Mutations in an antibody Fv directed at a UPF0033 domain-containing protein

The starting design was an antibody Fv that sat across a helix, several strands and the adjoining loops of its target, a UPF0033 domain-containing protein. All structures and effects on binding described here were predicted by computation, not measured. Residues are numbered sequentially along each chain.

Target sequence: MLKRKRVLSLANKVVDARGRSCPEPVMMTKVALETSSPPIEVLVDNEVAKENVTRFAKSKGFQVKVTEYDEEFKLEIV

Starting design: VH: EVQLVQSGAEVKKPGASVKVSCKASGYTFTDYRMSWVRQAPGQRLEWMGYIYPYSGGTKYNEKFTGRVTITRDTSASTAYMELSSLRSEDTAVYYCARVLSPNSIFFDRSLAYWGQGTLVTVSS VL: DIQMTQSPSSLSASVGDRVTITCRASQDINNWLNWYQQKPGKAPKLLLYYASNLQSGVPSRFSGSGSGTDYTLTISSLQPEDFATYFCQQTYKKPYTFGGGTKVEIK

Predicted structure:
């Protein structure tokens, strides 16, 4: 039996950017990184947003773990 | 207490449009995805689409592409579903439903709270 | 689209009976399956999510099991309030399709 806690967030902040268009997902991520400490989760709903947020976070020295579920992505920034 | 209260029953002619409202209370409206599901008499439930209320972004079942529009008014905590070019086979009870969890890609597709339903009858 | 097939389409049972309802997906859905109960004239009620997680306020006589393509809802001891139609729904891939339902009737 899979336990609910296996899929729950352990992040200090969850940024839900799904349904947002460029550049909002990156800008929301930037604000979150300025106001909260990692781990930070960002949720996006398309490949372009996933790539842009990942590139932004890596450019700031963070690591990013990507989990995908039905064309939505959870980006764990650590 | 979470409540979803839908607008009343509608009778429409073929070719018309219908717009059903769903007023939410008892929670932060913008934190939870809202889905629309319909059920024709004696038929299975059909998922129509959802909206992210904070952003206004939507996804639709391709079966309804071009005919369904899901919107919301965040100041009124109200979601809307409009179905155009109505046919007799669109006669159904239409439900709004809120997902179980906010801000999650895993548990925000399980429909935990439902409106009372809105019967839309399409007849000539 | 992922097709969801429920069986049986209906069954008759008595209070106290153990009831088992099955749901089969046309492809692997990795436990992304919900179960709903619906009574006549009412909206569906969520019973189980992620195949086996019990929704808050749902009695423990309801349980879910399965994996891959084959999933089961079990009611361990049927109560008078459990006479209803039960639906599965997959949420693995859009469109999120429902099963055809299983009507549980008084014997």
């Amino acid at each position: 039996m899979l336990k609910r806690k296996r899929v729950l967030s352990l992040a200090n902040k969850v940024v839900d950017a799904r349904g947002r268009s460029c550049p909002e997902p990156v800008m929301m991520t930037k604000v979150a990184l300025e106001t909260s400490s990692p781990p930070i989760e960002v949720l996006v709903d398309n490949e372009v947003a996933k790539e842009n947020v990942t590139r932004f976070a890596k450019s700031k020295g963070f690591q990013v773990k990507v989990t995908e579920y039905d064309e939505e992505f959870k980006l764990e920034i650590v | 207490e979470v409540q979803l209260v839908q607008s009343g029953a509608e009778v429409k002619k073929p070719g018309a449009s219908v717009k059903v409202s769903c007023k939410a209370s008892g929670y932060t409206f913008t934190d939870y995805r809202m889905s629309w599901v319909r059920q024709a008499p004696g038929q299975r439930l059909e998922w129509m689409g959802y909206i992210y209320p904070y952003s206004g972004g939507t996804k639709y079942n391709e079966k309804f592409t071009g005919r369904v529009t899901i919107t919301r008014d965040t100041s009124a905590s109200t979601a809307y579903m409009e179905l155009s070019s109505l046919r007799s086979e669109d006669t159904a009870v239409y439900y709004c439903a809120r997902v179980l969890s906010p801000n999650s890609i895993f548990f925000d597709r399980s429909l935990a709270y439902w409106g009372q339903g809105t019967l839309v009858t399409v007849s000539s | 689209d992922i097709q969801m097939t429920q069986s049986p389409s209906s069954l008759s049972a008595s209070v106290g009976d153990r009831v088992t309802i099955t749901c089969r997906a046309s492809q692997d859905i990795n436990n992304w399956l919900n179960w709903y109960q619906q009574k006549p004239g009412k909206a569906p009620k969520l019973l189980l999510y992620y195949a086996s997680n019990l929704q808050s306020g749902v009695p423990s006589r309801f349980s879910g099991s399965g994996s891959g393509t084959d999933y089961t809802l079990t009611i361990s001891s049927l109560q008078p309030e459990d006479f209803a139609t039960y639906f599965c729904q997959q949420t693995y891939k859009k469109p999120y399709t429902f099963g055809g339902g299983t009507k549980v009737e008084i014997k």

CDR-H3 formed the center of the interface. Heavy-chain I105 lay against target L43, Y69, E72, F73 and K74, and heavy-chain F106 and F107 covered V7 in the target helix. Heavy-chain R33 and R109 formed salt bridges with target E72, and heavy-chain D108 with target R18. CDR-H2 met the target loop from R18 to R20, while the light chain mainly engaged target Y69 and D70. Each variant was built on and compared with the template, meaning the best design up to that point.

Heavy-chain R109Y with light-chain T91S was predicted to destabilize the complex. The tyrosine replaced a salt bridge to target E72 with a hydrogen bond, and the serine kept only the backbone hydrogen bond to target Y69. The pose also shifted. Losing the charge pair was a plausible cost, although the mutations were not separated.

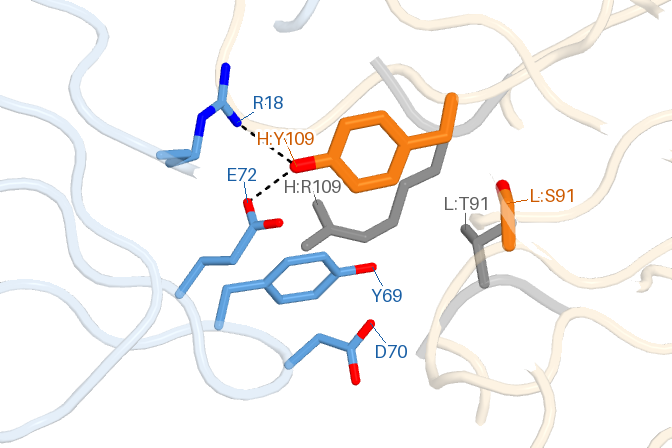
Heavy-chain R109Y and light-chain T91S near target Y69, D70 and E72, with old side chains in gray, new ones in orange and target residues in blue. Here and below, any dashes link polar atoms that lie close in one sampled model; only those that persist from model to model count as bonds in the text.

Heavy-chain N103S/F106Y with light-chain W32M gave a poorer predicted binder. The shorter serine lost the hydrogen bond to target D16, and the tyrosine gave up packing against target V7, T67 and Y69, only grazing K74. The methionine still rested on target Y69, so the clearest losses lay in the heavy chain.

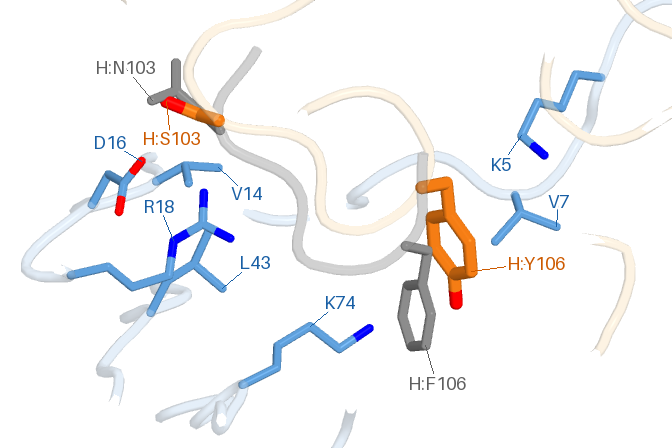
Heavy-chain N103S/F106Y with target V7, D16, R18 and K74.

Heavy-chain S55E was predicted to destabilize the complex severely. This CDR-H2 serine had hydrogen-bonded to the backbone of target R18 and fitted against G19 and R20. With glutamate, the antibody could not be placed reliably. A longer, charged side chain may not fit so close to the loop backbone.

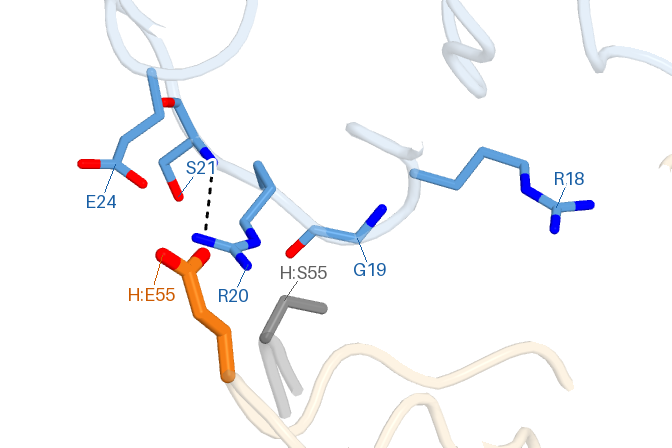
Heavy-chain S55E with target R18, G19 and R20.

Heavy-chain V99A with light-chain N31D was predicted to stabilize the complex and became the template. In CDR-L1, where asparagine had made no lasting contact, aspartate packed against K3 of the target helix and formed a salt bridge with it. Heavy-chain position 99 had no steady contact before or after. The new charge pair was the likelier explanation, but an indirect effect of alanine on CDR-H3 could not be excluded. In that loop, heavy-chain D108 now lay near the like-charged target D16.

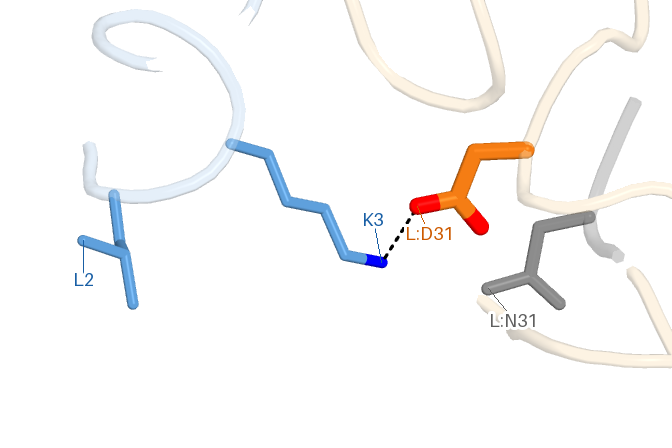
Light-chain N31D with target L2 and K3.

Heavy-chain F106W produced a much poorer predicted binder. Tryptophan contacted target V7 and Y69 as phenylalanine had, so the local contacts did not explain the result. Light-chain D31, however, switched its salt bridge from target K3 to K5, suggesting that the larger ring disturbed the fit around the helix.

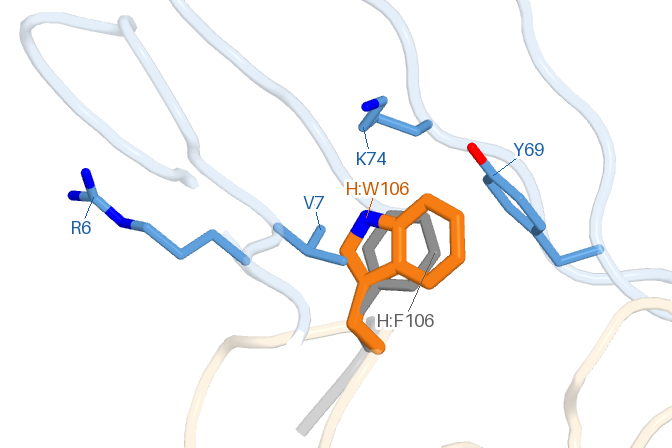
Heavy-chain F106W with target R6, V7, Y69 and K74.

Heavy-chain Y52R/S55D was predicted to be strongly destabilizing. In the template, the tyrosine lay on target R18 and G19 and hydrogen-bonded to E72, while the serine bonded to the target G19 backbone. The variant had no dependable pose. Arginine beside the basic R18, or a carboxylate against the target backbone, could each have been responsible.

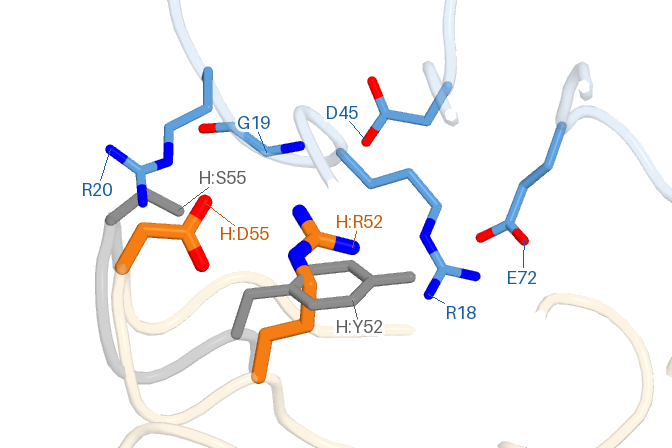
Heavy-chain Y52R/S55D with target R18, G19, R20 and E72.

Heavy-chain D108S with light-chain N30D/W32M gave a better predicted binder, and all three mutations were carried forward. Serine exchanged the salt bridge with target R18 for a hydrogen bond and removed a negative charge from beside target D16. Light-chain D30 gained a salt bridge with target R6, whereas the methionine lost the packing of tryptophan on target Y69. Relief of repulsion and the added charge pair may together have outweighed those losses.

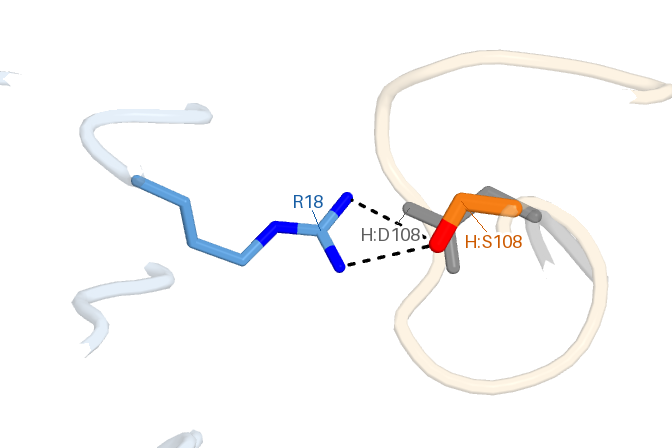
Heavy-chain D108S with target R18.

Heavy-chain I105Q was predicted to destabilize the complex greatly. Isoleucine had nestled among target L43, Y69, E72 and K74, but glutamine left this site and only brushed target L8. The pose shifted, separating heavy-chain F106 from target V7 and heavy-chain S108 from target R18. The hydrophobic side chain thus appeared to anchor CDR-H3 on the strands, a role for which a polar amide is poorly suited.

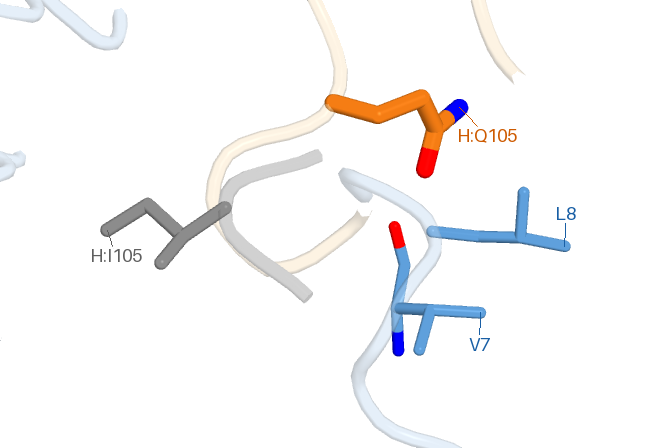
Heavy-chain I105Q with target V7 and L8, the old binder superimposed on the new pose.

With heavy-chain Y52D, the design was a poorer predicted binder. Aspartate lost both the packing on target R18 and G19 and the hydrogen bond to E72. It also brought a negative charge close to target D45, which probably added repulsion.

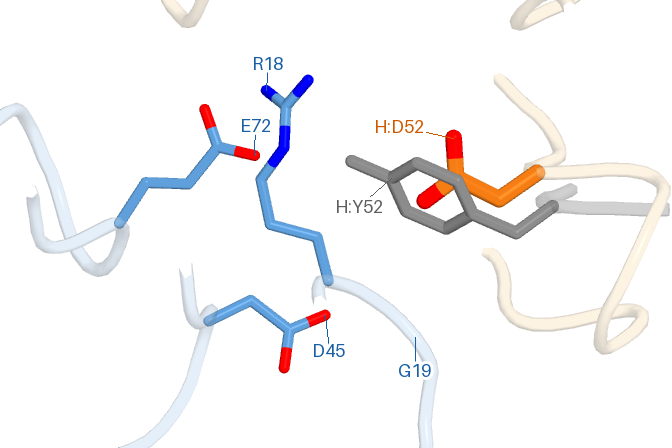
Heavy-chain Y52D with target R18, G19, D45 and E72.

Heavy-chain Y52G/F107Y caused a large predicted destabilization. Glycine, having no side chain, kept none of the contacts with target R18, G19 and E72, whereas the new tyrosine still covered target V7. Heavy-chain N103 also lost its backbone hydrogen bond to target D16. The missing CDR-H2 ring was the more evident defect, though either mutation may have contributed.

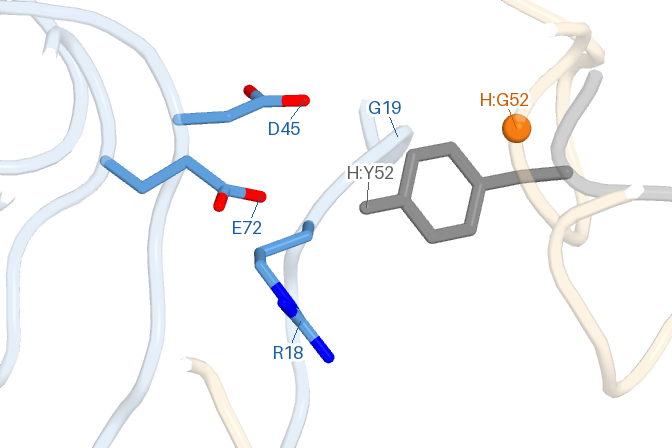
Heavy-chain Y52G with target R18, G19, D45 and E72.

Light-chain Y96F left predicted stability essentially unchanged, and the template was retained. This CDR-L3 tyrosine had hydrogen-bonded to target D70 in the starting design but only skimmed it in the template, as did phenylalanine. Its hydroxyl therefore seemed dispensable in this setting.

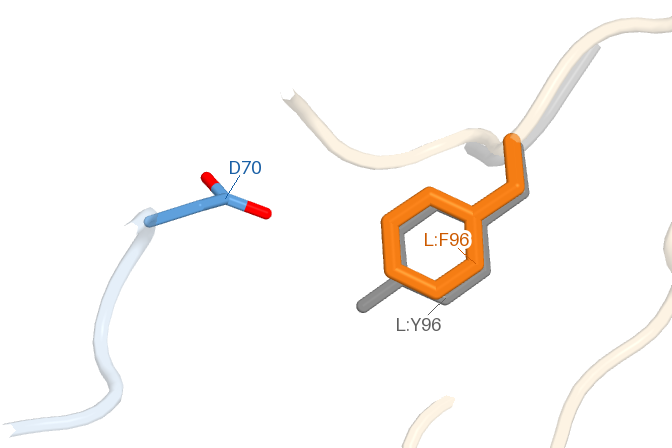
Light-chain Y96F with target D70.

Heavy-chain S104H/S108Y with light-chain D31N yielded a far poorer predicted binder. Histidine rested on target L8 in place of a backbone hydrogen bond to target R18, and tyrosine lay against R18 while bonding to target E72. The reversion to asparagine removed the salt bridge with target K3. As the pose shifted, heavy-chain I105 lost contact with target Y69 and E72, so the bulkier residues may have pushed the anchor out of place.

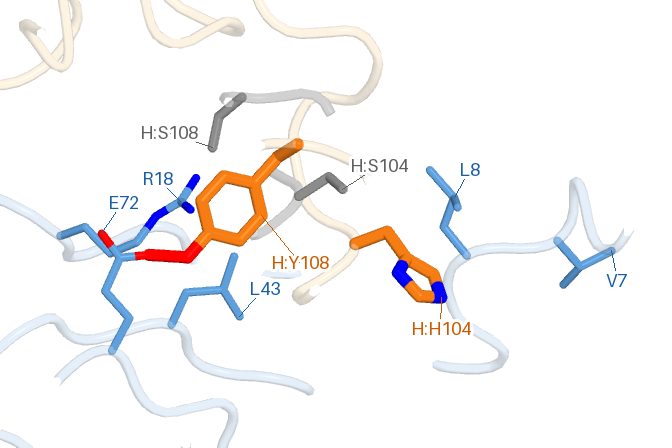
Heavy-chain S104H/S108Y with target L8, R18 and E72.

Heavy-chain Y52W/F106Y was predicted to destabilize the complex. Tryptophan preserved the packing on target R18 and G19 but not the hydrogen bond to E72. The new tyrosine stayed on target V7 and Y69 and added a hydrogen bond to Y69. This suggested, without isolating the cause, that an aromatic ring alone was insufficient at heavy-chain position 52.

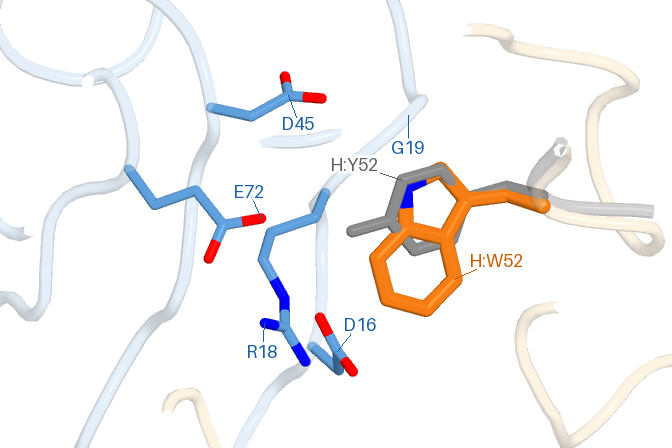
Heavy-chain Y52W with target R18, G19 and E72.

Heavy-chain R109Y with light-chain D30N was a much poorer predicted binder. Arginine had formed a salt bridge with target E72 and a hydrogen bond to the Y69 backbone; tyrosine instead packed against Y69 and hydrogen-bonded to E72. Asparagine lost the salt bridge with target R6. Neutral contacts apparently could not replace the charge pairs.

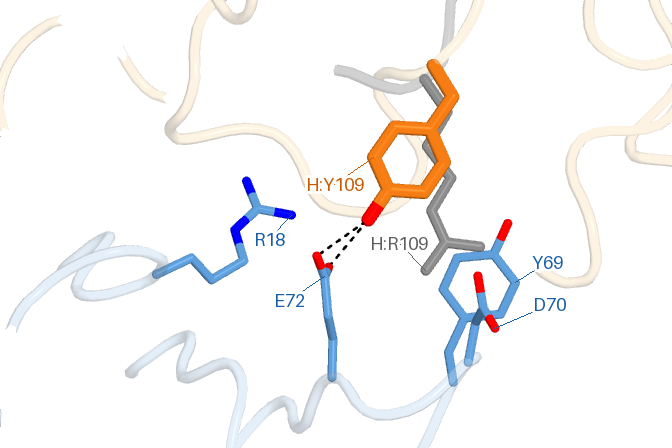
Heavy-chain R109Y with target Y69, D70 and E72.

Heavy-chain F106I was predicted to stabilize the complex and entered the template. Isoleucine kept the contacts with target V7 and Y69. Nearby, heavy-chain I105 extended its packing to target R18 and F73, and heavy-chain R109 settled against target Y69. The smaller, branched residue may have let the loop sit closer, consistent with the opposite result for tryptophan.

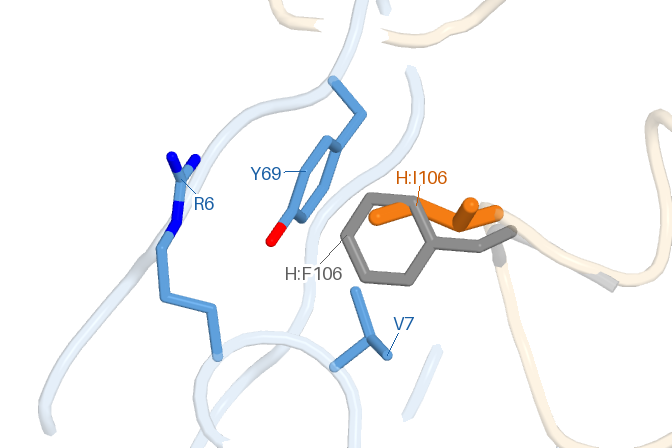
Heavy-chain F106I with target R6, V7 and Y69.

Heavy-chain G57A/I105M with light-chain Y96R gave a poorer predicted binder. Alanine added packing on target G19, methionine kept the anchor's strand contacts but lost target R18, and arginine made only glancing contact with target D70. Light-chain Y50 also parted from target K3. Flexible methionine may have fitted less firmly than isoleucine, but these modest changes did not identify a cause.

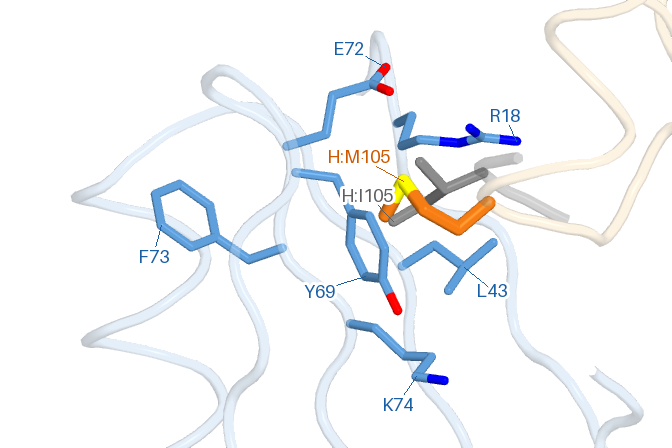
Heavy-chain I105M with target R18, L43, Y69, E72, F73 and K74.

Heavy-chain S108E with light-chain M32F was predicted to destabilize the complex markedly. Glutamate restored a salt bridge with target R18 but again placed a negative charge near target D16. Phenylalanine gained packing on target Y69, while light-chain D31 and Y50 lost theirs on target K3. As with heavy-chain D108S, the result suggested that an acid here cost more than it gained, although neither mutation was tested alone.

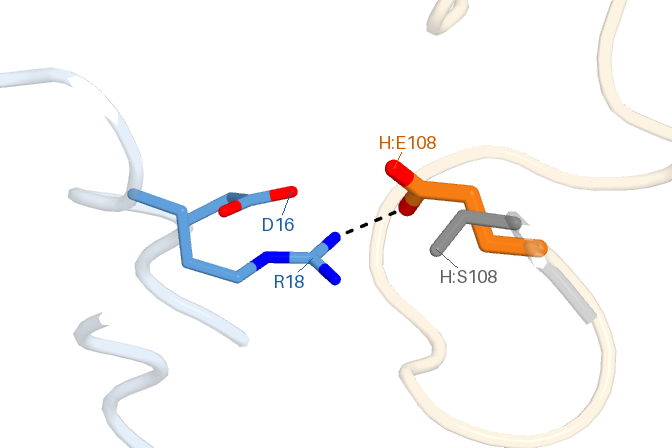
Heavy-chain S108E with target D16 and R18.

The best design overall carried heavy-chain V99A/F106I/D108S and light-chain N30D/N31D/W32M. It was a far better predicted binder than the starting design, and its interface was modelled with confidence.

Final design: VH: EVQLVQSGAEVKKPGASVKVSCKASGYTFTDYRMSWVRQAPGQRLEWMGYIYPYSGGTKYNEKFTGRVTITRDTSASTAYMELSSLRSEDTAVYYCARALSPNSIIFSRSLAYWGQGTLVTVSS VL: DIQMTQSPSSLSASVGDRVTITCRASQDIDDMLNWYQQKPGKAPKLLLYYASNLQSGVPSRFSGSGSGTDYTLTISSLQPEDFATYFCQQTYKKPYTFGGGTKVEIK

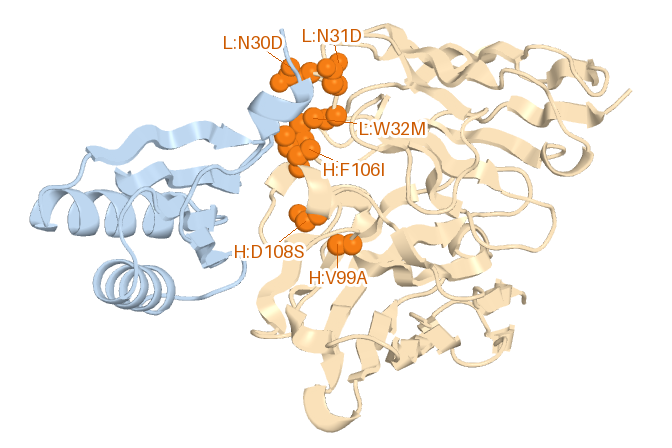
The whole final complex, with the target in pale blue, the binder in pale orange and side chains that differ from the start as orange spheres.

The predictions favored a compact hydrophobic center, with isoleucine at heavy-chain 105 on the target strands and at heavy-chain 106 against target V7 and Y69. Around it, they favored tyrosine at heavy-chain 52 and arginine at heavy-chain 109, both engaging target E72, and small, neutral serines at heavy-chain 55 and 108 beside the target R18 loop. Acidic CDR-L1 residues appeared to suit the basic target helix, though they were only tested alongside other mutations. In the final complex, light-chain D31 paired with target K3, and light-chain K94 with the acidic target loop at D70 and E71. The predictions argued against polar glutamine at heavy-chain 105, added bulk at heavy-chain 106, replacement of heavy-chain Y52 or R109, and acidic side chains at heavy-chain 52, 55 or 108.